The target is the ribosomal processing cysteine protease Prp from Eubacteriales.

Target sequence: MRNSRRTVPEIRGIRAVIEKRGETYLGFQTNGHAYFAPSGQDIVCAAVSMISIQTVNAIEALTTSAVTAEVKDGCLTCRLQTDSPEAQLLFKSYELGLNMILQEYGAQYIQIEYREV

Starting minibinder sequence: SSSRLIRRLLERMAEALRSVAERASGDPERDLEEAGERLREISRRNRRTRLPAAYLEDRAKVAVREGMDVVDALRDAASMAEIFREFLVD

All structures here are computed, and the effects on binding are predictions that no experiment has tested.

## Positions 6 and 48

Q: What happens with glutamine in place of the binder's Ile6 and glycine in place of its Arg48?

A: The pair is predicted to stabilize the complex, and this candidate becomes the current lead. Position 6, in helix 1, has no lasting target contact with either residue. In helix 3, Gly48 gives up arginine's packing against target Asn57 but keeps the backbone hydrogen bond, which needs no side chain. The contacts do not explain the gain, and neither substitution can be credited alone.

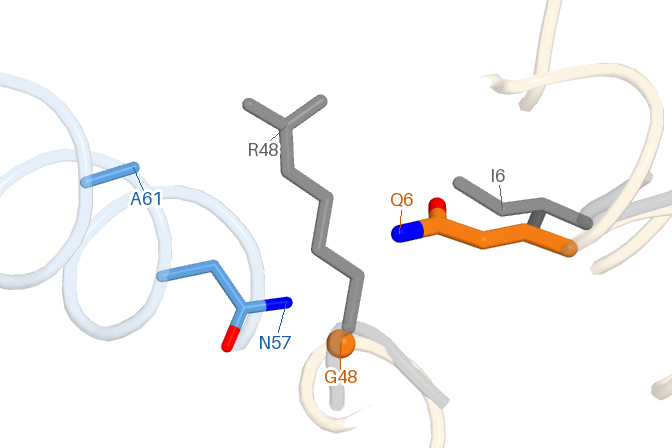
Gly48 and Gln6 with target Asn57 and Ala61, showing old side chains in gray, new ones in orange and target residues in blue. Dashes in these pictures mark polar contacts in a single prediction; the description keeps to bonds found in a majority of the models.

## Position 67

Q: What does histidine in place of the binder's Gly67 do?

A: Predicted stability stays about the same, so the current lead stands. This loop glycine only grazes target Thr7, and histidine finds no steady partner. Binder Met68 also loses its packing on target Pro9, apparently at little cost.

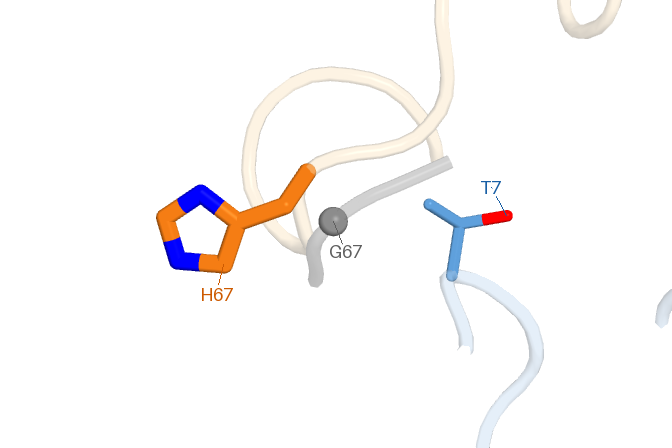
Histidine in place of Gly67, with target Thr7.

## Positions 50 and 84

Q: How does the binder fare with alanine in place of Arg50 and tyrosine in place of Phe84?

A: The candidate is predicted to destabilize the complex and is set aside. Ala50, in helix 3, loses arginine's faint contact with target Glu60 and Ala69. In helix 4, Tyr84 still packs on target Ser49, Met50 and Ile53 and gains a hydrogen bond to Ser49, but leaves Ala46. A hydroxyl may suit this largely nonpolar patch poorly, though either substitution could be responsible.

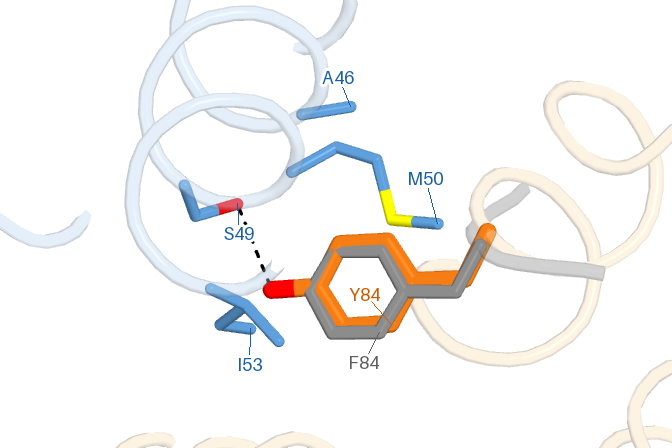
Tyrosine in place of Phe84, with target Ala46, Ser49, Met50 and Ile53.

## Positions 58 and 66

Q: What follows from methionine in place of Asp58 and lysine in place of Glu66, both in binder helix 3?

A: A large destabilization is predicted, with no reliable binding arrangement. In the current lead, which stays, Asp58 hydrogen-bonds to target His33 and the backbone of Asp73 and Gly74, while Glu66 packs on target Pro9 and forms a salt bridge with Arg12. Methionine cannot replace those hydrogen bonds, and lysine would bring a positive charge toward the arginine. Both may contribute.

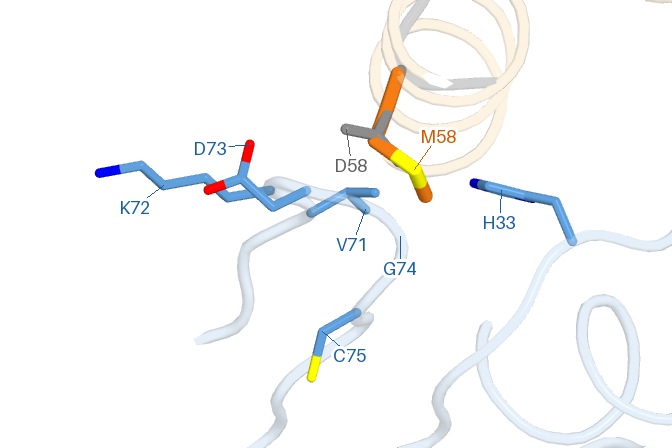
Methionine in place of Asp58, laid onto the current lead's pose, with target His33 and Val71 through Cys75.

## Positions 59 and 88

Q: What about aspartate in place of the binder's Arg59 and serine in place of its Leu88?

A: Together they are predicted to destabilize the complex severely, and the candidate, which cannot be placed with confidence, is dropped. Arg59, in helix 3, packs on target His33 and Tyr35, hydrogen-bonds to the Ala34 backbone and forms a salt bridge with Asp42. Aspartate would turn that attraction into repulsion. Leu88, in a loop, only brushes target Met50 and Gln54, so position 59 is the likelier cause.

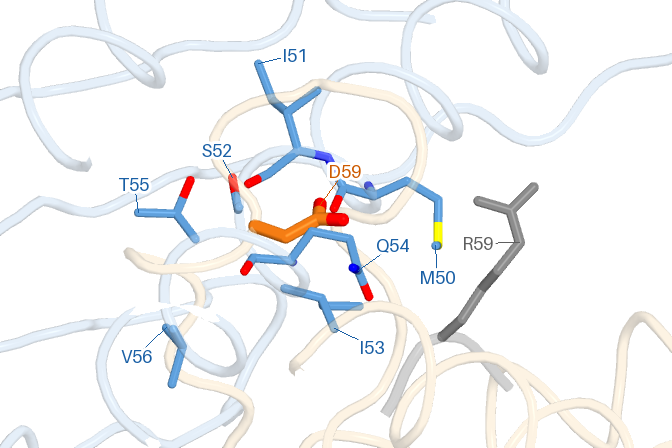
Aspartate in place of Arg59, laid onto the current lead's pose, with target Met50 through Val56.

## Position 58

Q: What is the effect of histidine in place of the binder's Asp58?

A: This substitution alone is predicted to destabilize the complex greatly and is not kept. His58 packs on target Val71 and Lys72 but loses the hydrogen bonds to His33, Asp73 and Gly74. Nearby, binder Tyr55 shifts its packing from target Ser49 to Val71, and binder Arg59 leaves target His33. A compact carboxylate accepts hydrogen bonds well, which seems to outweigh the like charge of target Asp73 close by.

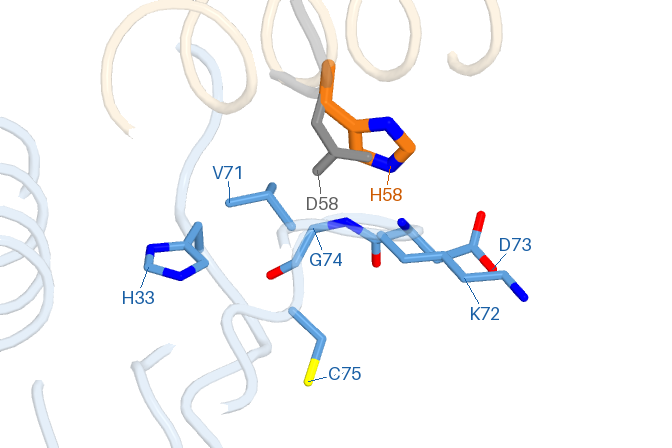
Histidine in place of Asp58, with target His33 and Val71 through Cys75.

## Position 55

Q: Does phenylalanine in place of Tyr55, in binder helix 3, make a difference?

A: Little change in stability is predicted, and the current lead keeps tyrosine. Removing the hydroxyl ends the hydrogen bonds to target His33 and Ser49, but the ring still packs on both. That packing appears to be the more important contribution.

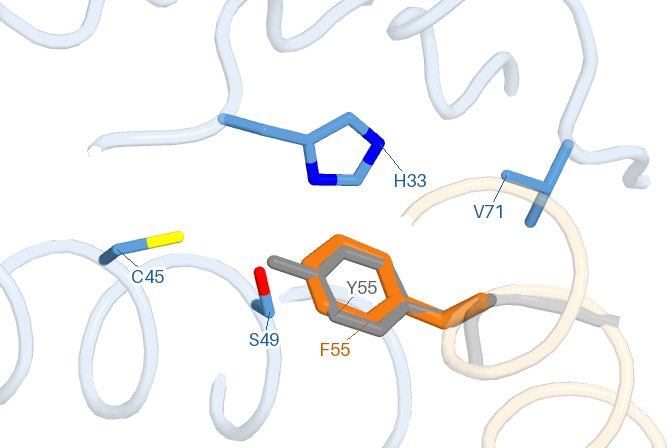
Phenylalanine in place of Tyr55, with target His33, Cys45, Ser49 and Val71.

## Position 65

Q: What comes of alanine in place of Arg65, in binder helix 3?

A: The modeled complex is about as stable as before, and Arg65 stays. Alanine loses the salt bridge with target Asp73, and binder Met68 again leaves target Pro9. Salt bridges open to water often contribute little, which may be the case here.

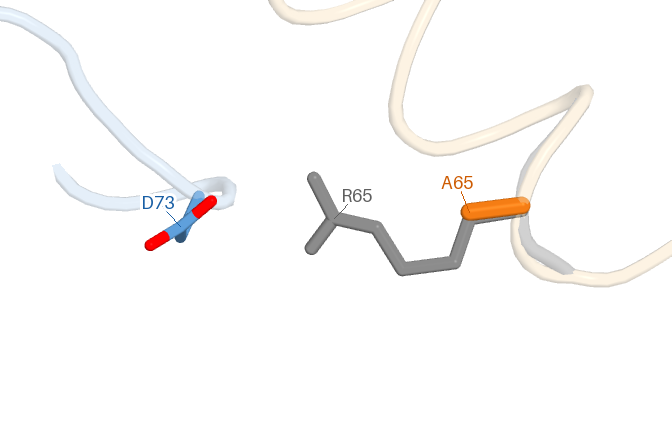
Alanine in place of Arg65, with target Asp73.

## Position 67 again

Q: How does tyrosine in place of the binder's Gly67 fare?

A: It is predicted to destabilize the complex sharply and is discarded, with no dependable pose emerging. Glycine's slight contact with target Thr7 does not explain this. Because histidine is tolerated, glycine itself is not required; the larger tyrosine ring may exceed the room available.

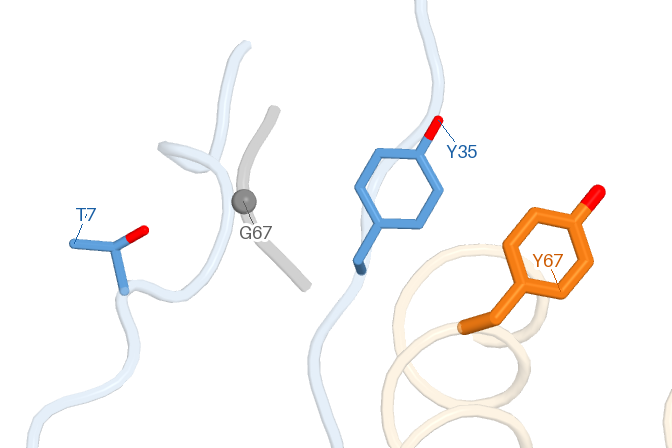
Tyrosine in place of Gly67, laid onto the current lead's pose, with target Thr7 and Tyr35.

## Positions 50 and 66

Q: What happens with leucine in place of the binder's Arg50 and asparagine in place of its Glu66?

A: The prediction is a less stable complex, so neither is adopted. Leu50 loses the light touch on target Glu60 and Ala69, and Asn66 loses both the packing on target Pro9 and the salt bridge with Arg12. Binder Gly48 also loses its hydrogen bond to target Asn57, and binder Met68 its contact with Pro9. The missing charge pair is a plausible cause, but both candidates that replace Arg50 fare worse, so that position may matter too.

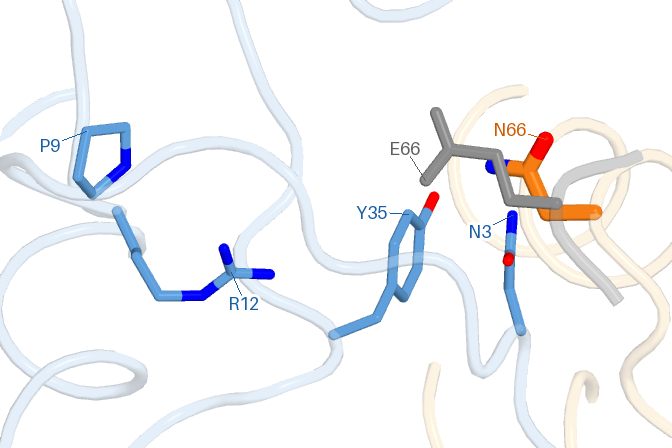
Asparagine in place of Glu66, with target Asn3, Pro9, Arg12 and Tyr35.

## Position 69

Q: What does glutamate in place of the binder's Asp69 do?

A: Predicted stability is essentially unchanged, as is the current lead. This loop position keeps its negative charge, and neither side chain has a persistent contact with the target.

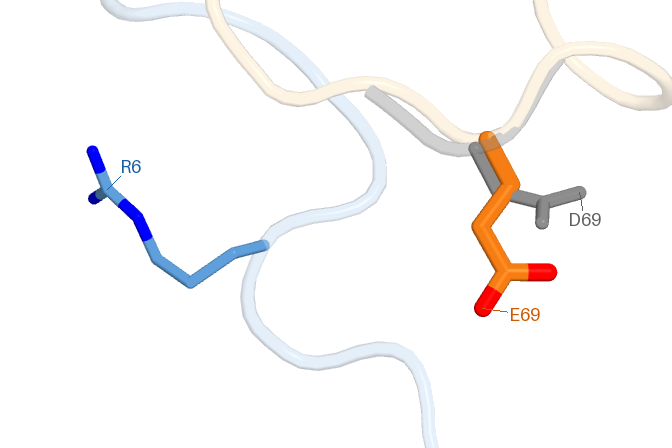
Glutamate in place of Asp69, with target Arg6.

## Position 83

Q: And valine in place of Ile83, in binder helix 4?

A: The substitution is predicted to be roughly neutral and is not carried forward. Both branched, nonpolar side chains just reach target Ala46, so trimming a carbon probably sacrifices little.

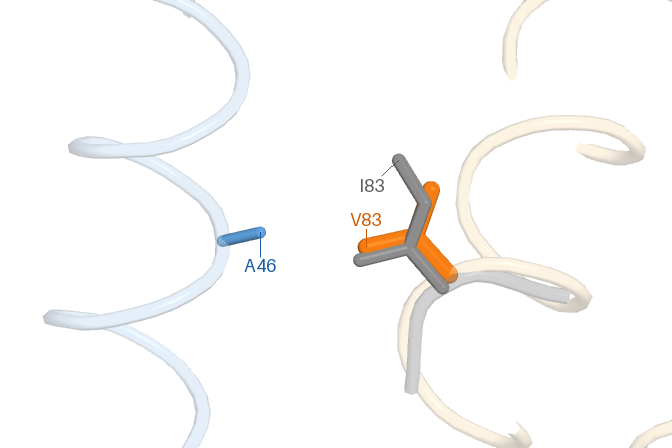
Valine in place of Ile83, with target Ala46.

## Positions 48 and 58

Q: What results from lysine in place of the binder's Gly48 and leucine in place of its Asp58?

A: The pair is predicted to destabilize the complex heavily, leaving its arrangement uncertain, and is rejected. Gly48 contacts target Asn57 through its backbone, as the similarly long, positive arginine does in the starting design. Suspicion therefore falls mainly on leucine, whose side chain cannot hydrogen-bond to target His33, Asp73 or Gly74.

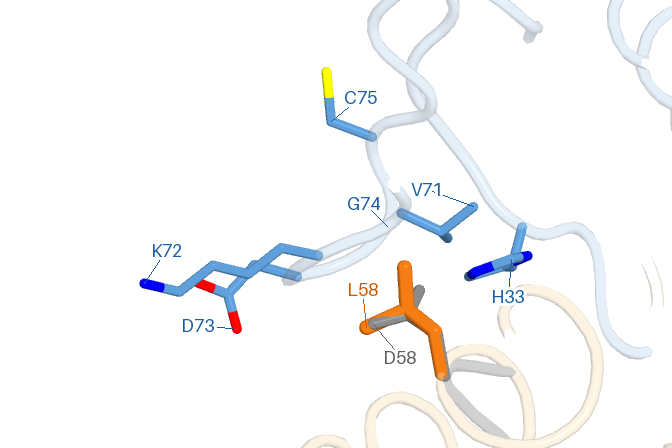
Leucine in place of Asp58, laid onto the current lead's pose, with target His33 and Val71 through Cys75.

## Position 51

Q: What is the effect of methionine in place of Leu51, in binder helix 3?

A: Strong destabilization is predicted, so leucine remains. Methionine keeps the packing on target Ile53, Val56 and Ala69 and also reaches Leu76. However, binder Tyr55 loses its hydrogen bond to target His33, and binder Arg59 stops packing on target His33 and Tyr35. The longer side chain may change how the helix sits, gaining contact locally while weakening it farther along.

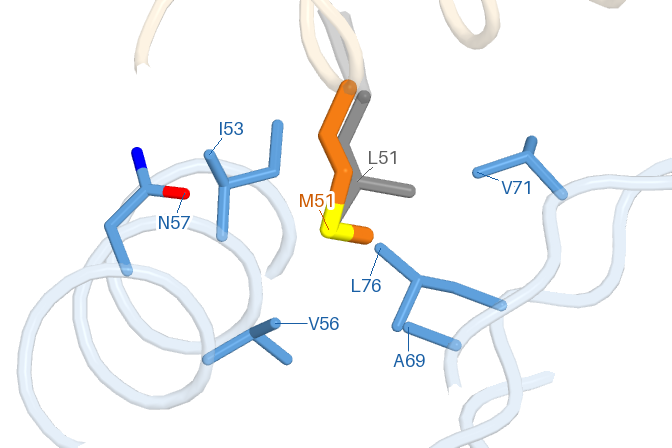
Methionine in place of Leu51, with target Ile53, Val56, Asn57, Ala69, Val71 and Leu76.

## Position 51 again

Q: How about proline in place of the binder's Leu51?

A: Proline is predicted to destabilize the complex greatly, gives no trustworthy pose and is not retained. It lacks leucine's reach toward target Ile53, Val56 and Ala69, and may distort the helix, especially next to the binder's Pro52. Along with methionine, it suggests that this site is selective about shape.

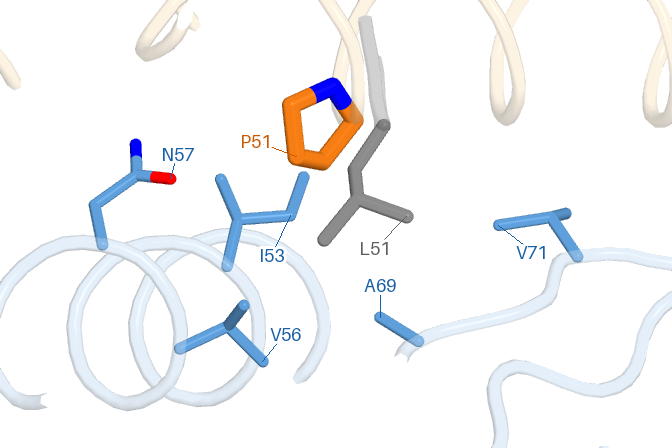
Proline in place of Leu51, laid onto the current lead's pose, with target Ile53, Val56, Asn57, Ala69 and Val71.

## Positions 62 and 87

Q: What follows from isoleucine in place of the binder's Val62 and leucine in place of its Phe87?

A: No clear shift in stability is predicted, and the current lead holds. In helix 3, Ile62 stays against target Asp73 and trades His33 for Ala34. In helix 4, Leu87 keeps target Ala46 and Met50 but loses Ala47. Binder Tyr55 loses its hydrogen bond to target His33, and binder Arg59 and Met68 stop packing on target His33 and Pro9, respectively. Similar nonpolar residues seem acceptable here, at least together.

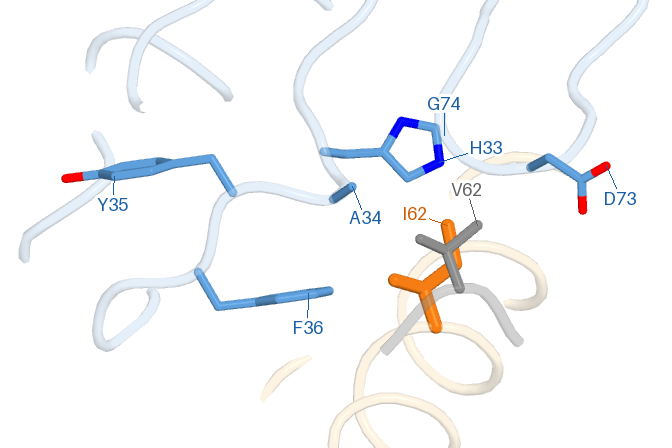
Isoleucine in place of Val62, with target His33 through Phe36, Asp73 and Gly74.

## Positions 63 and 80

Q: How does the binder fare with isoleucine in place of Ala63 and leucine in place of Met80?

A: The modeled complex is destabilized by a wide margin, and both are left behind. Leu80, in helix 4, packs on target Ala46 as methionine does. Ile63, in helix 3, loses alanine's contact with target Tyr35. Binder Arg59 also leaves Tyr35, binder Asp58 loses its hydrogen bond to target His33, and binder Met68 leaves target Pro9. Extra bulk at position 63 may disturb this target loop, although the pairing leaves the cause open.

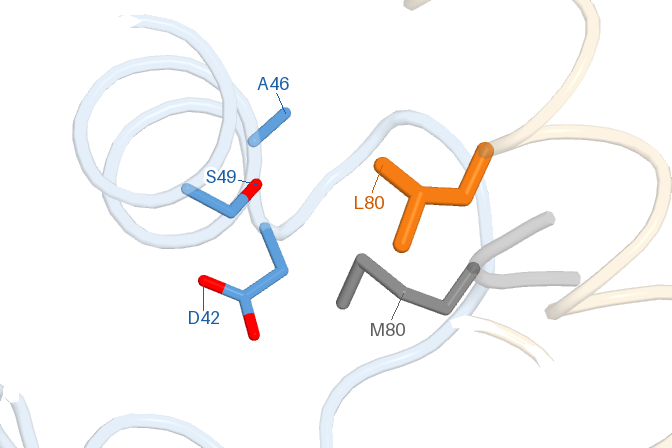
Leucine in place of Met80, with target Asp42, Ala46 and Ser49.

## Positions 55 and 59

Q: What happens with phenylalanine in place of the binder's Tyr55 and asparagine in place of its Arg59?

A: This candidate is predicted to destabilize the complex and is passed over. Phe55 again packs on target His33 and Ser49. Asn59 rests against target Ala34 and Phe36, without arginine's packing on His33 and Tyr35, hydrogen bond to Ala34 or salt bridge with Asp42. Binder Val62 leaves target His33, while binder Glu66 gains target Tyr35. Since Phe55 alone is about neutral, the loss probably comes from replacing the long, charged arginine.

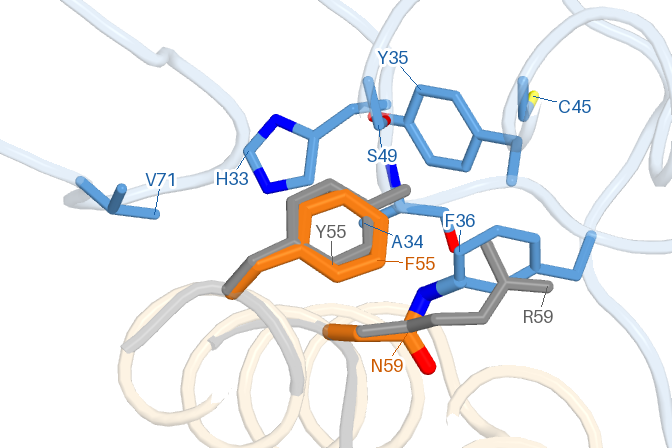
Phenylalanine in place of Tyr55 and asparagine in place of Arg59, with target His33 through Phe36, Cys45, Ser49 and Val71.

## Position 52

Q: What does phenylalanine in place of Pro52, in binder helix 3, do?

A: It is predicted to stabilize the complex, and the candidate becomes the current lead. Proline packs only on target Ile53, whereas phenylalanine also covers Met50 and Gln54. The broad ring probably buries more nonpolar surface on this target helix, and restoring a backbone NH may also steady the binder's own helix.

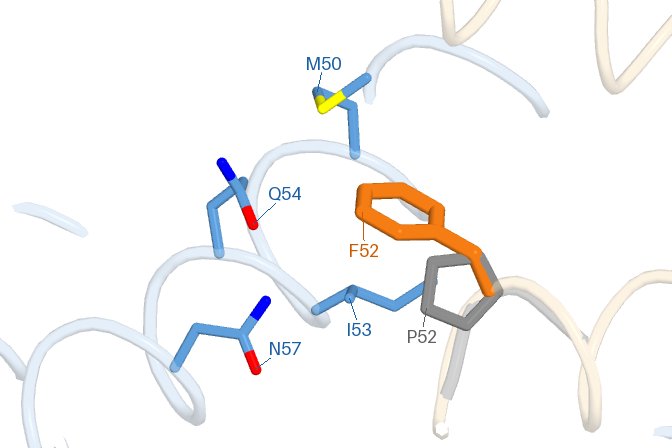
Phenylalanine in place of Pro52, with target Met50, Ile53, Gln54 and Asn57.

## What the predictions favor

The best design carries Gln6, Gly48 and Phe52 and is predicted to form a much more stable complex than the starting binder. Its interface is modeled with confidence and now includes a hydrogen bond from binder Gln6 to target Gln54.

Final sequence: SSSRLQRRLLERMAEALRSVAERASGDPERDLEEAGERLREISRRNRGTRLFAAYLEDRAKVAVREGMDVVDALRDAASMAEIFREFLVD

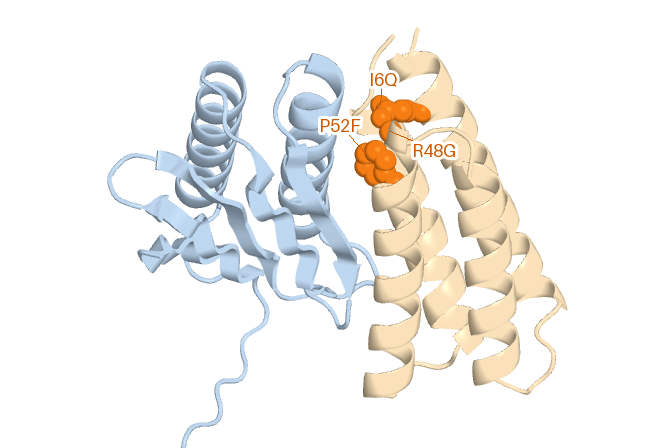
The final complex, with the target in pale blue, the binder in pale orange and side chains that differ from the start as orange spheres.

Binder helix 3 carries most of the interface. Against the target's nonpolar surface, the predictions favor leucine at binder position 51 and phenylalanine at 52. Against the target's loops, they favor an aromatic ring at binder position 55, aspartate at 58 for hydrogen bonding, and arginine at 59 for packing and polar contacts.

Helix 4 adds nonpolar packing around target Ala46 and Met50 through binder Met80, Ile83, Phe84 and Phe87. Paired substitutions give less certain support for keeping the binder's Arg50, Ala63, Glu66 and Phe84, while its positions 62, 65, 69, 83 and 87 tolerate the changes tried.

In the binder, the predictions argue against replacing Asp58, putting a short polar or acidic residue at 59, using methionine or proline at 51, or placing tyrosine at 67. They favor added packing where it leaves the contacts with target His33, Tyr35 and the Asp73 loop intact.